The target was an archaeal HMA domain-containing protein, or possibly one domain of it, with the sequence MEKTIRVSGMHCKSCEILLEDSISEIKGAKVLIADHKSGTIKVELEKESLTTDVKRAVEKEGYKVVN

The starting binder was an antibody Fv with the sequence VH: EVQLVQSGAEVKKPGESLKISCKGSGYTFIDIPIGWVRQMPGKGLEWMGIIYPIDGKIRYSPSFQGQVTISADKSITTAYLQWSSLKASDTAMYYCARDGSSTDPENPALWGQGTLVTVSS VL: DIVMTQTPLSSPVTLGQPASISCRSSQSVLRYNGINYLSWLQQRPGQPPRLLIYEASNRASGVPDRFSGSGAGTDFTLKISRVEAEDVGVYYCMQQNVLPVTFGGGTKVEIK

Here is the predicted structure of the unmutated complex.
Amino acid sequence: MEKTIRVSGMHCKSCEILLEDSISEIKGAKVLIADHKSGTIKVELEKESLTTDVKRAVEKEGYKVVN
Amino acid sequence: EVQLVQSGAEVKKPGESLKISCKGSGYTFIDIPIGWVRQMPGKGLEWMGIIYPIDGKIRYSPSFQGQVTISADKSITTAYLQWSSLKASDTAMYYCARDGSSTDPENPALWGQGTLVTVSS
Amino acid sequence: DIVMTQTPLSSPVTLGQPASISCRSSQSVLRYNGINYLSWLQQRPGQPPRLLIYEASNRASGVPDRFSGSGAGTDFTLKISRVEAEDVGVYYCMQQNVLPVTFGGGTKVEIK
């Protein structure tokens, strides 16, 4: 299933790569899009409960989830 | 004014240690990671690695993993490149560089002025 | 690692004539957001590299409009419509789609 998460604090291409790598460590989660220009991350999840894990990973790297 | 200012040229002997610096100013240092690039005399550009000051995460090029140490001190907005034991083959120009911010046109992509490191007997 | 191959190695050009530099990547630099993360750098003699073109075709601030970038996926071109004396230097393509960041071998532009 796909989920879109809004993120603030990504200011460059390299910031996207950091988040992609961090989220790729979550079993069952895959980054489809990380886009600092729109401030969004789209992920493919095996199950919806992984959404919380993705949001936690984003905040662990020092970025903010915005709803 | 956004700037990356590097430490001055170094002349060293093989086996000595060295730490060179790159000070960022005019922007929020932790927002933009800093990369290091080597240019050997008369040669092209080689990416060495990048540090994300926001969380301290470092990514090295496989060619440089274990050969150098990248670090940063957020309190003085400075990134570092360090060798524990220099070799003559480390003779090169070293640049720090940062990405441009796509959301703030006043934060362009930048390269430091370079630090020449000469290692010879 | 994505290998970046530039041609030609050297481009001697008559002042006021065009120059064209090719860059080919071993893998696509087109990211899922539709952007080609391919940049062109200029290094004038004795100076650090300077960004000319980002995202394949966008000129960086302060770069004259005689510089243009084009291409997608794996094949990219930098063009200088009319070479001026200040354009002498080495030009590099650079990809940032996949770590490690990799550069082309460089193309030396010089006035003949």

Residues are numbered sequentially along each chain, not by an antibody scheme. Every structure and every verdict on binding here was computed from a model, not measured.

The site centered on the target helix that follows His11 and Cys12 and presents Lys13, Ser14, Ile17, Leu18 and several acidic residues. The heavy chain covered one side, reaching to target Glu61. The light chain covered the other, where its CDR-L1 loop met the target strand around Ala34. Each design was made from the best so far, the incumbent, and compared with it.

The first design carried heavy-chain I50E+Y52L+S101R. Tyr52 had rested against target Ser14 and Leu18 and hydrogen-bonded to the Ser14 backbone, while Ile50 and Ser101 had only grazed target Ser14 and His11, respectively. The variant's predicted affinity was lower than the incumbent's, and it was set aside. No reliable pose emerged, so the contacts could not show which change was responsible.

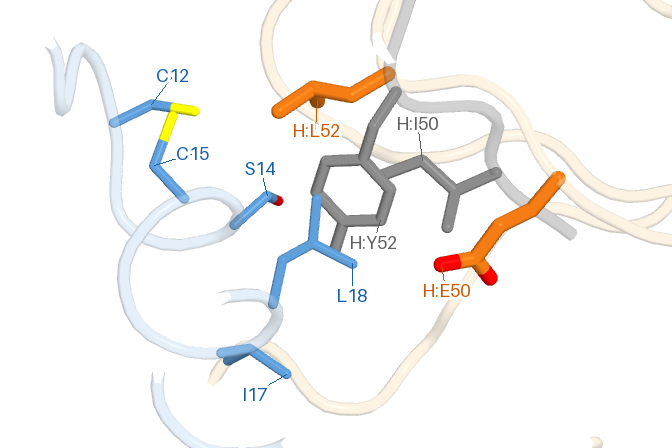
Heavy-chain I50E+Y52L is shown near target Ser14, Ile17 and Leu18, with old side chains in gray, new ones in orange and target residues in blue. Throughout, dashed lines are the polar contacts of just the one model drawn; the text follows the consensus of the predictions, so the two can differ.

Light-chain R31D+Y32R altered CDR-L1. Arg31 had formed salt bridges with target Glu16 and Glu20 but lay against the like-charged Lys13. Tyr32 had covered target Leu32 to Ala34, hydrogen-bonding to Glu20 and the Ala34 backbone. The model marked this design as probably a better binder, and it became the incumbent. Asp31 now paired with target Lys13, although it sat near Glu16, and Arg32 bonded to the target backbone at Val31 and Leu32. Light-chain Asn33 picked up target Ala34 and Asp35, while heavy-chain Asp99 lost its bond to the target Ser14 backbone. Turning repulsion at Lys13 into attraction plausibly helped, but neither change was tested alone.

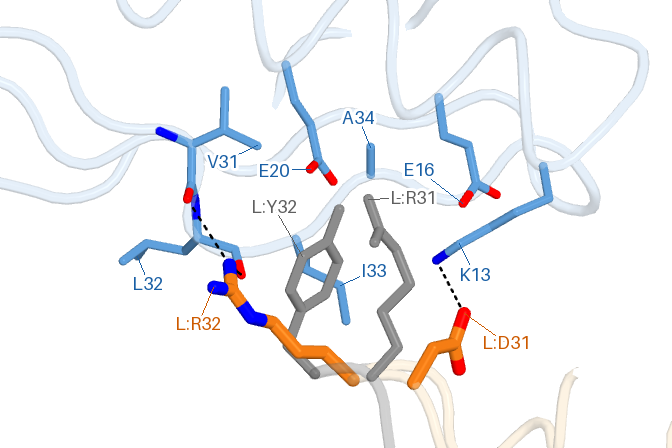
Light-chain R31D+Y32R is shown with target Lys13, Glu16, Glu20 and Val31 to Ala34.

Heavy-chain K57N was then paired with light-chain R32S. Lys57 had touched target Leu18, hydrogen-bonded to Ser22 and formed a salt bridge with Glu61, and Arg32 had held the strand backbone. In effect, the pair moved predicted binding nowhere, and the incumbent stayed. Asn57 kept the Leu18 contact and hydrogen-bonded to Glu61, perhaps standing in for the salt bridge. Ser32 merely brushed the strand, suggesting that the arginine's backbone bonds were dispensable here.

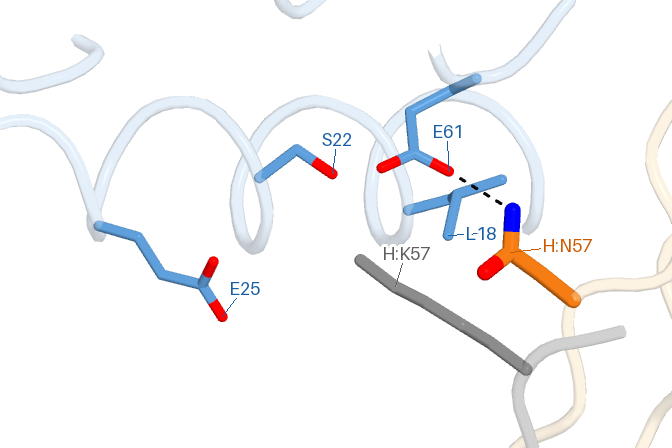
Heavy-chain K57N is shown with target Leu18, Ser22, Glu25 and Glu61.

Heavy-chain P33F replaced a CDR-H1 proline that had leaned on target Cys12. After this change, computed affinity held, and the proline was retained. The phenyl ring reached target Ser14, Cys15 and Leu18 as well. However, heavy-chain Tyr52 shifted from target Ser14 to Glu61, and heavy-chain Ile32 left target His11. The larger residue apparently traded some contacts for others.

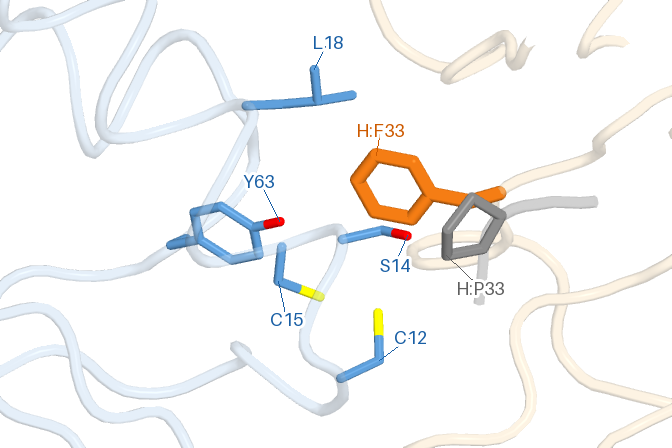
Heavy-chain P33F is shown with target Cys12, Ser14, Cys15 and Leu18.

Consider heavy-chain K57L, which removed the lysine spanning target Leu18, Ser22 and Glu61. Relative to the incumbent, predicted affinity was lowered, and the change was dropped. Leucine kept only the Leu18 contact, and heavy-chain Ile32 again lost target His11. Since asparagine had been tolerated, the position seemed to need a polar group for the polar residues beside Leu18.

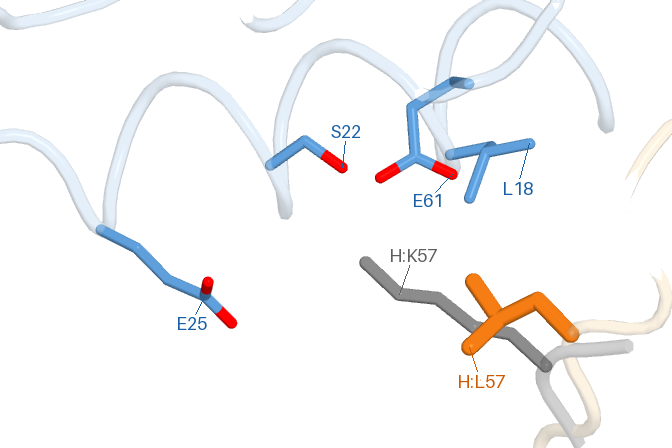
Heavy-chain K57L is shown with target Leu18, Ser22, Glu25 and Glu61.

Light-chain Y37M replaced a ring that lay against target Lys13. The variant's modeled affinity appeared about the same as the incumbent's, so the tyrosine stayed. Methionine also lay against Lys13, suggesting that another largely nonpolar side chain could support the lysine's hydrocarbon stem. Elsewhere, light-chain Arg32 gained a salt bridge to target Glu20, while light-chain Ile35 lost target Lys37.

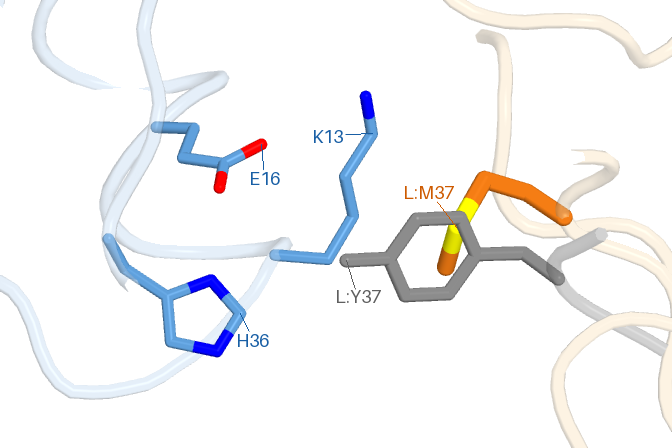
Light-chain Y37M is shown with target Lys13, Glu16 and His36.

Heavy-chain R59K+D99E preserved both charges. Arg59 had formed a salt bridge with target Asp21, and Asp99, in CDR-H3, had touched target Cys12 and hydrogen-bonded to Ser14. This design was predicted to be a better binder and became the incumbent. Lys59 kept the bridge, while Glu99 kept the aspartate's contacts and added hydrogen bonds to the target backbone at Lys13 and Ser14. The first turn of a helix exposes backbone NH groups that suit a carboxylate, and the extra methylene probably brought them within reach.

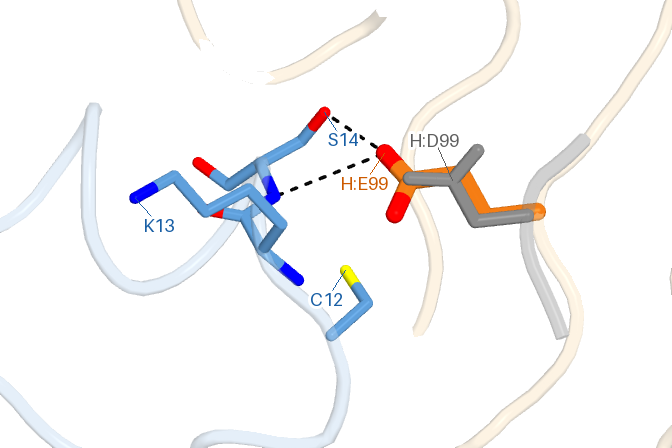
Heavy-chain D99E is shown with target Cys12, Lys13 and Ser14.

Heavy-chain Y52F+K59R removed the hydroxyl from the tyrosine bonded to the target Ser14 backbone and restored arginine opposite target Asp21. Essentially, it pushed predicted binding neither up nor down, and it was not adopted. Phe52 lost the hydrogen bond but still covered Ser14 and Leu18, and Arg59 made the same bridge as lysine. The hydroxyl thus seemed to matter little, and the preceding gain more likely came from heavy-chain Glu99.

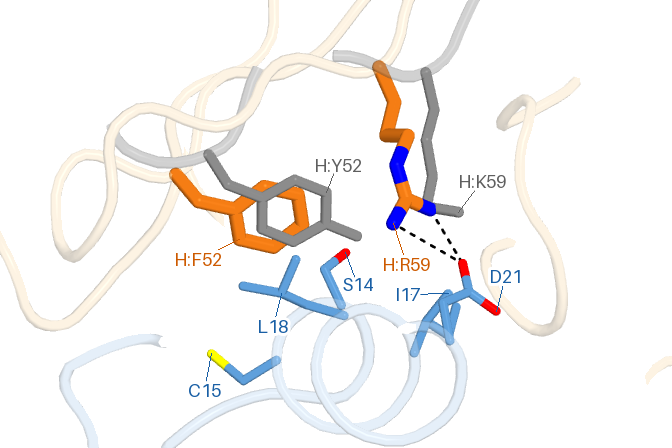
Heavy-chain Y52F+K59R is shown with target Ser14, Leu18 and Asp21.

Another design combined heavy-chain D31T with light-chain R32Y+Y37E. The old residues had contacted target His11, the Leu32 backbone and Lys13, respectively. As a result of these changes, predicted affinity decreased sharply, and the incumbent stood. Thr31 still touched target His11 and Tyr32 lay across target Glu20, Leu32 and Ile33, but Glu37 met target Lys13 without forming a salt bridge. Light-chain Ile35 also lost target Lys37. A poorly compensated charge at light-chain position 37 may have been costly, although the contacts did not explain so large a loss.

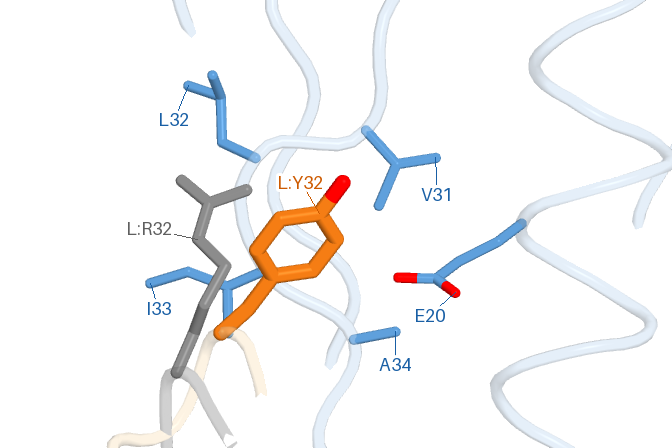
Light-chain R32Y is shown with target Glu20 and Val31 to Ala34.

Take next heavy-chain E99W with light-chain N33R+Y37S. Glu99 had bonded to the start of the target helix, Asn33 to the target Ala34 backbone, and Tyr37 had supported target Lys13. Against the incumbent, computed affinity was greatly lowered, and the design was discarded. It could not be placed confidently on the target. Tryptophan cannot accept hydrogen bonds as a carboxylate does, which offered one likely cause, but all three changes had disturbed contacting residues.

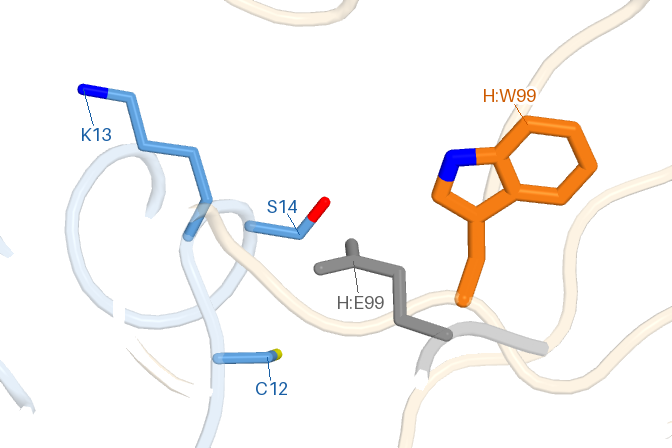
Heavy-chain E99W is laid onto the incumbent's pose beside target Cys12, Lys13 and Ser14.

Heavy-chain E99R with light-chain N33G again changed the residues bonded to the helix start and to target Ala34. This variant's predicted affinity was far lower than the incumbent's, and it too was discarded. No dependable pose was available to inspect. Arginine would presumably bring positive charge against the backbone NH groups and target Lys13, while glycine would remove the side chain facing the strand.

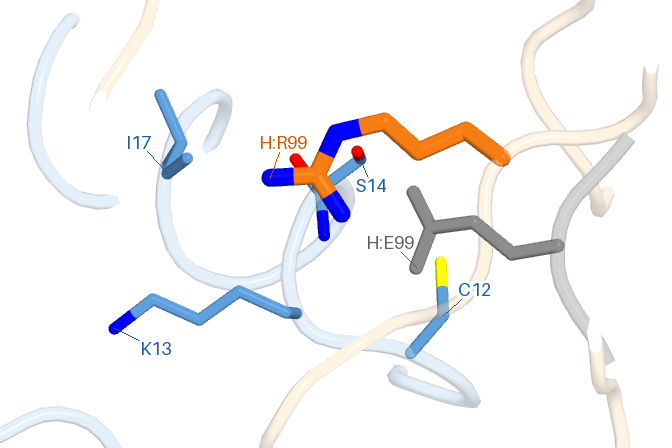
Heavy-chain E99R is laid onto the incumbent's pose beside target Cys12, Lys13, Ser14 and Ile17.

Light-chain V98R changed a CDR-L3 valine that had made no consistent contact with the target. The computed verdict was a probable improvement in binding, and the design became the incumbent. Arg98 itself only grazed target Ile17. In the heavy chain, however, Glu99 settled against target Ser14, and Ser101 and Ser102 gained hydrogen bonds to target His11. The benefit may have been indirect, through loop positioning or longer-range attraction to the helix's acidic residues.

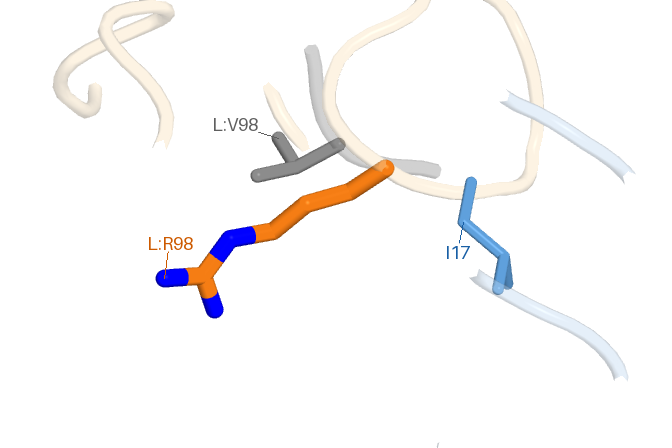
Light-chain V98R is shown with target Ile17.

Heavy-chain D31Q+Y52N+D55S spanned CDR-H1 and CDR-H2. Asp31 had touched target His11, Tyr52 had engaged target Ser14 and Leu18, and Asp55 had sat against the like-charged target Glu61. Together the changes pushed predicted binding upward, and all were carried forward. Asn52 hydrogen-bonded to the side chain and backbone of Glu61, Ser55 bonded to Glu61 and touched target Lys60, and Gln31 made only glancing contacts. Heavy-chain Pro33 and Ile50 now met target Leu18, although heavy-chain Lys57 lost its bridge to Glu61. Offering that glutamate neutral donors in place of a repelling acid was a plausible explanation, but no change was isolated.

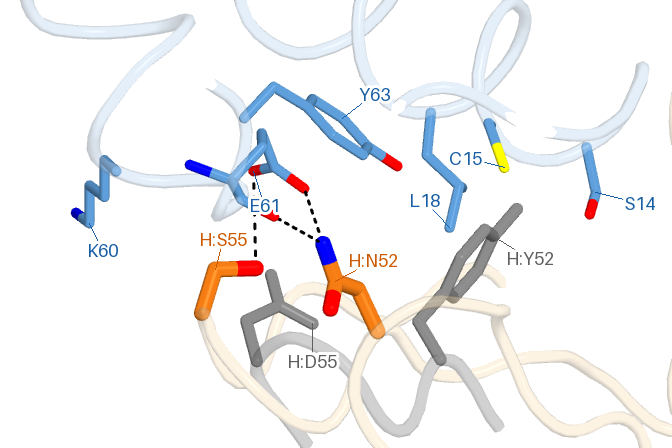
Heavy-chain Y52N+D55S is shown with target Ser14, Leu18, Lys60 and Glu61.

Heavy-chain S101R+S102T altered two CDR-H3 serines. Both had hydrogen-bonded to target His11, and Ser102 had also bonded to target His36. With these changes, expected affinity held, and the serines were kept. Arg101 preserved the His11 interactions, whereas Thr102 had no lasting contact. Either the bonds from position 102 contributed little or the arginine offset their loss.

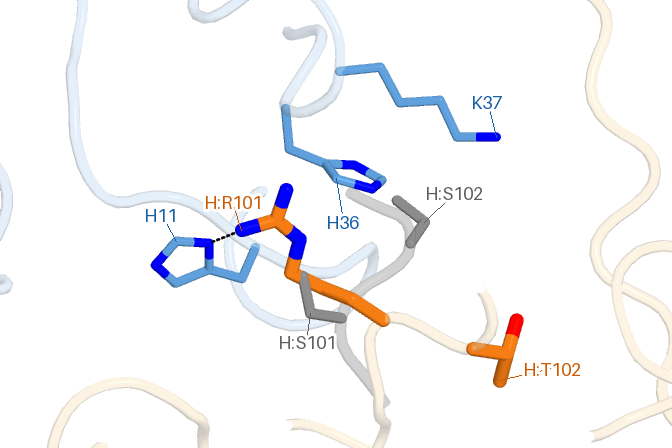
Heavy-chain S101R+S102T is shown with target His11, His36 and Lys37.

Now consider heavy-chain P33N+I50D. Both old residues had rested on target Leu18, and Pro33 also on target Ser14. Relative to the incumbent, modeled affinity was lowered, and the design was rejected. Asn33 made hydrogen bonds to Ser14 and Asp50 scarcely reached it, but neither retained Leu18. Heavy-chain Ile54 and Ser55 also lost packing against target Glu61 and Lys60, respectively. The new polar bonds apparently failed to repay the loss of nonpolar cover over the leucine.

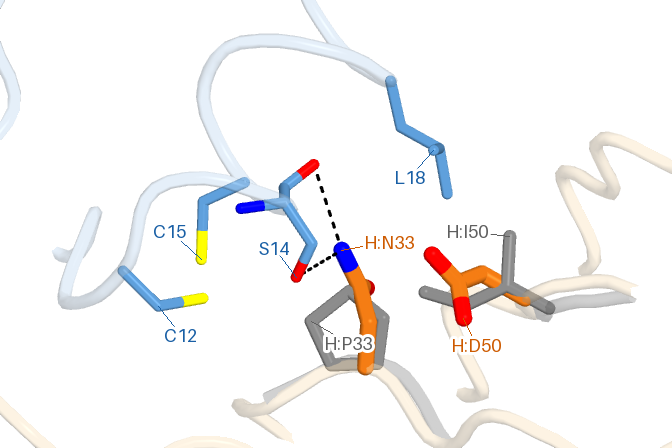
Heavy-chain P33N+I50D is shown with target Cys12, Ser14, Cys15 and Leu18.

Heavy-chain G100T+T103L enlarged two CDR-H3 residues. Gly100 had skimmed target His11 and Cys12, and Thr103 had leaned on target Lys37. On balance, the pair left predicted binding where it was, and the incumbent remained. Thr100 stayed peripheral, while Leu103 moved to target Gly9, Met10 and His11, seemingly exchanging one patch of contact for another of similar value.

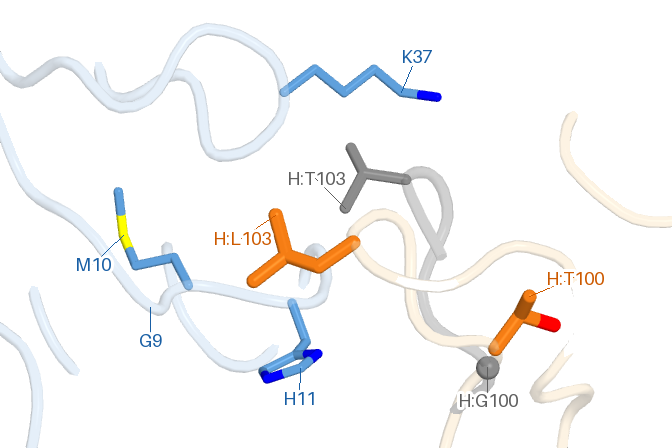
Heavy-chain G100T+T103L is shown with target Gly9, Met10, His11 and Lys37.

The best design overall combined heavy-chain D31Q+Y52N+D55S+R59K+D99E with light-chain R31D+Y32R+V98R. It had a confidently modeled interface and was predicted to bind far better than the start. Its sequence was VH: EVQLVQSGAEVKKPGESLKISCKGSGYTFIQIPIGWVRQMPGKGLEWMGIINPISGKIKYSPSFQGQVTISADKSITTAYLQWSSLKASDTAMYYCAREGSSTDPENPALWGQGTLVTVSS VL: DIVMTQTPLSSPVTLGQPASISCRSSQSVLDRNGINYLSWLQQRPGQPPRLLIYEASNRASGVPDRFSGSGAGTDFTLKISRVEAEDVGVYYCMQQNRLPVTFGGGTKVEIK

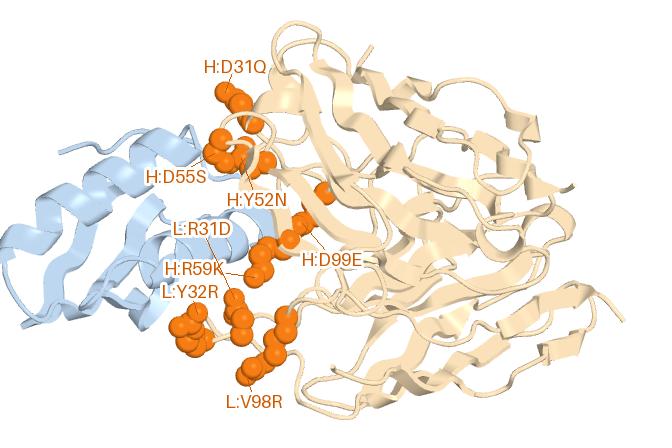
The whole final complex is shown with the target in pale blue, the binder in pale orange and side chains that differ from the start as orange spheres.

The predictions favored a binder that met the start of the target helix with a carboxylate, preferably glutamate at heavy-chain position 99. They favored flanking target Lys13 with an acid at light-chain 31 and tyrosine or methionine at light-chain 37. Target Leu18 was suited by nonpolar residues at heavy-chain 33 and 50, and target Glu61 by small neutral hydrogen-bond donors at heavy-chain 52 and 55. The acidic stretch around target Asp21 was matched by lysine or arginine at heavy-chain 59 and a polar residue such as lysine at heavy-chain 57. Light-chain Asn33 held the target strand, and arginine at light-chain 98 helped despite little direct contact.

The predictions disfavored leucine at heavy-chain 57. On the less certain evidence of combined changes, they also disfavored tryptophan or arginine at heavy-chain 99, acids at heavy-chain 50, glutamate or serine at light-chain 37, and removal of light-chain Asn33. Added bulk at heavy-chain 33, 100, 101 and 103 brought no predicted gain, suggesting that matching the target's charges and backbone groups counted for more than side-chain size.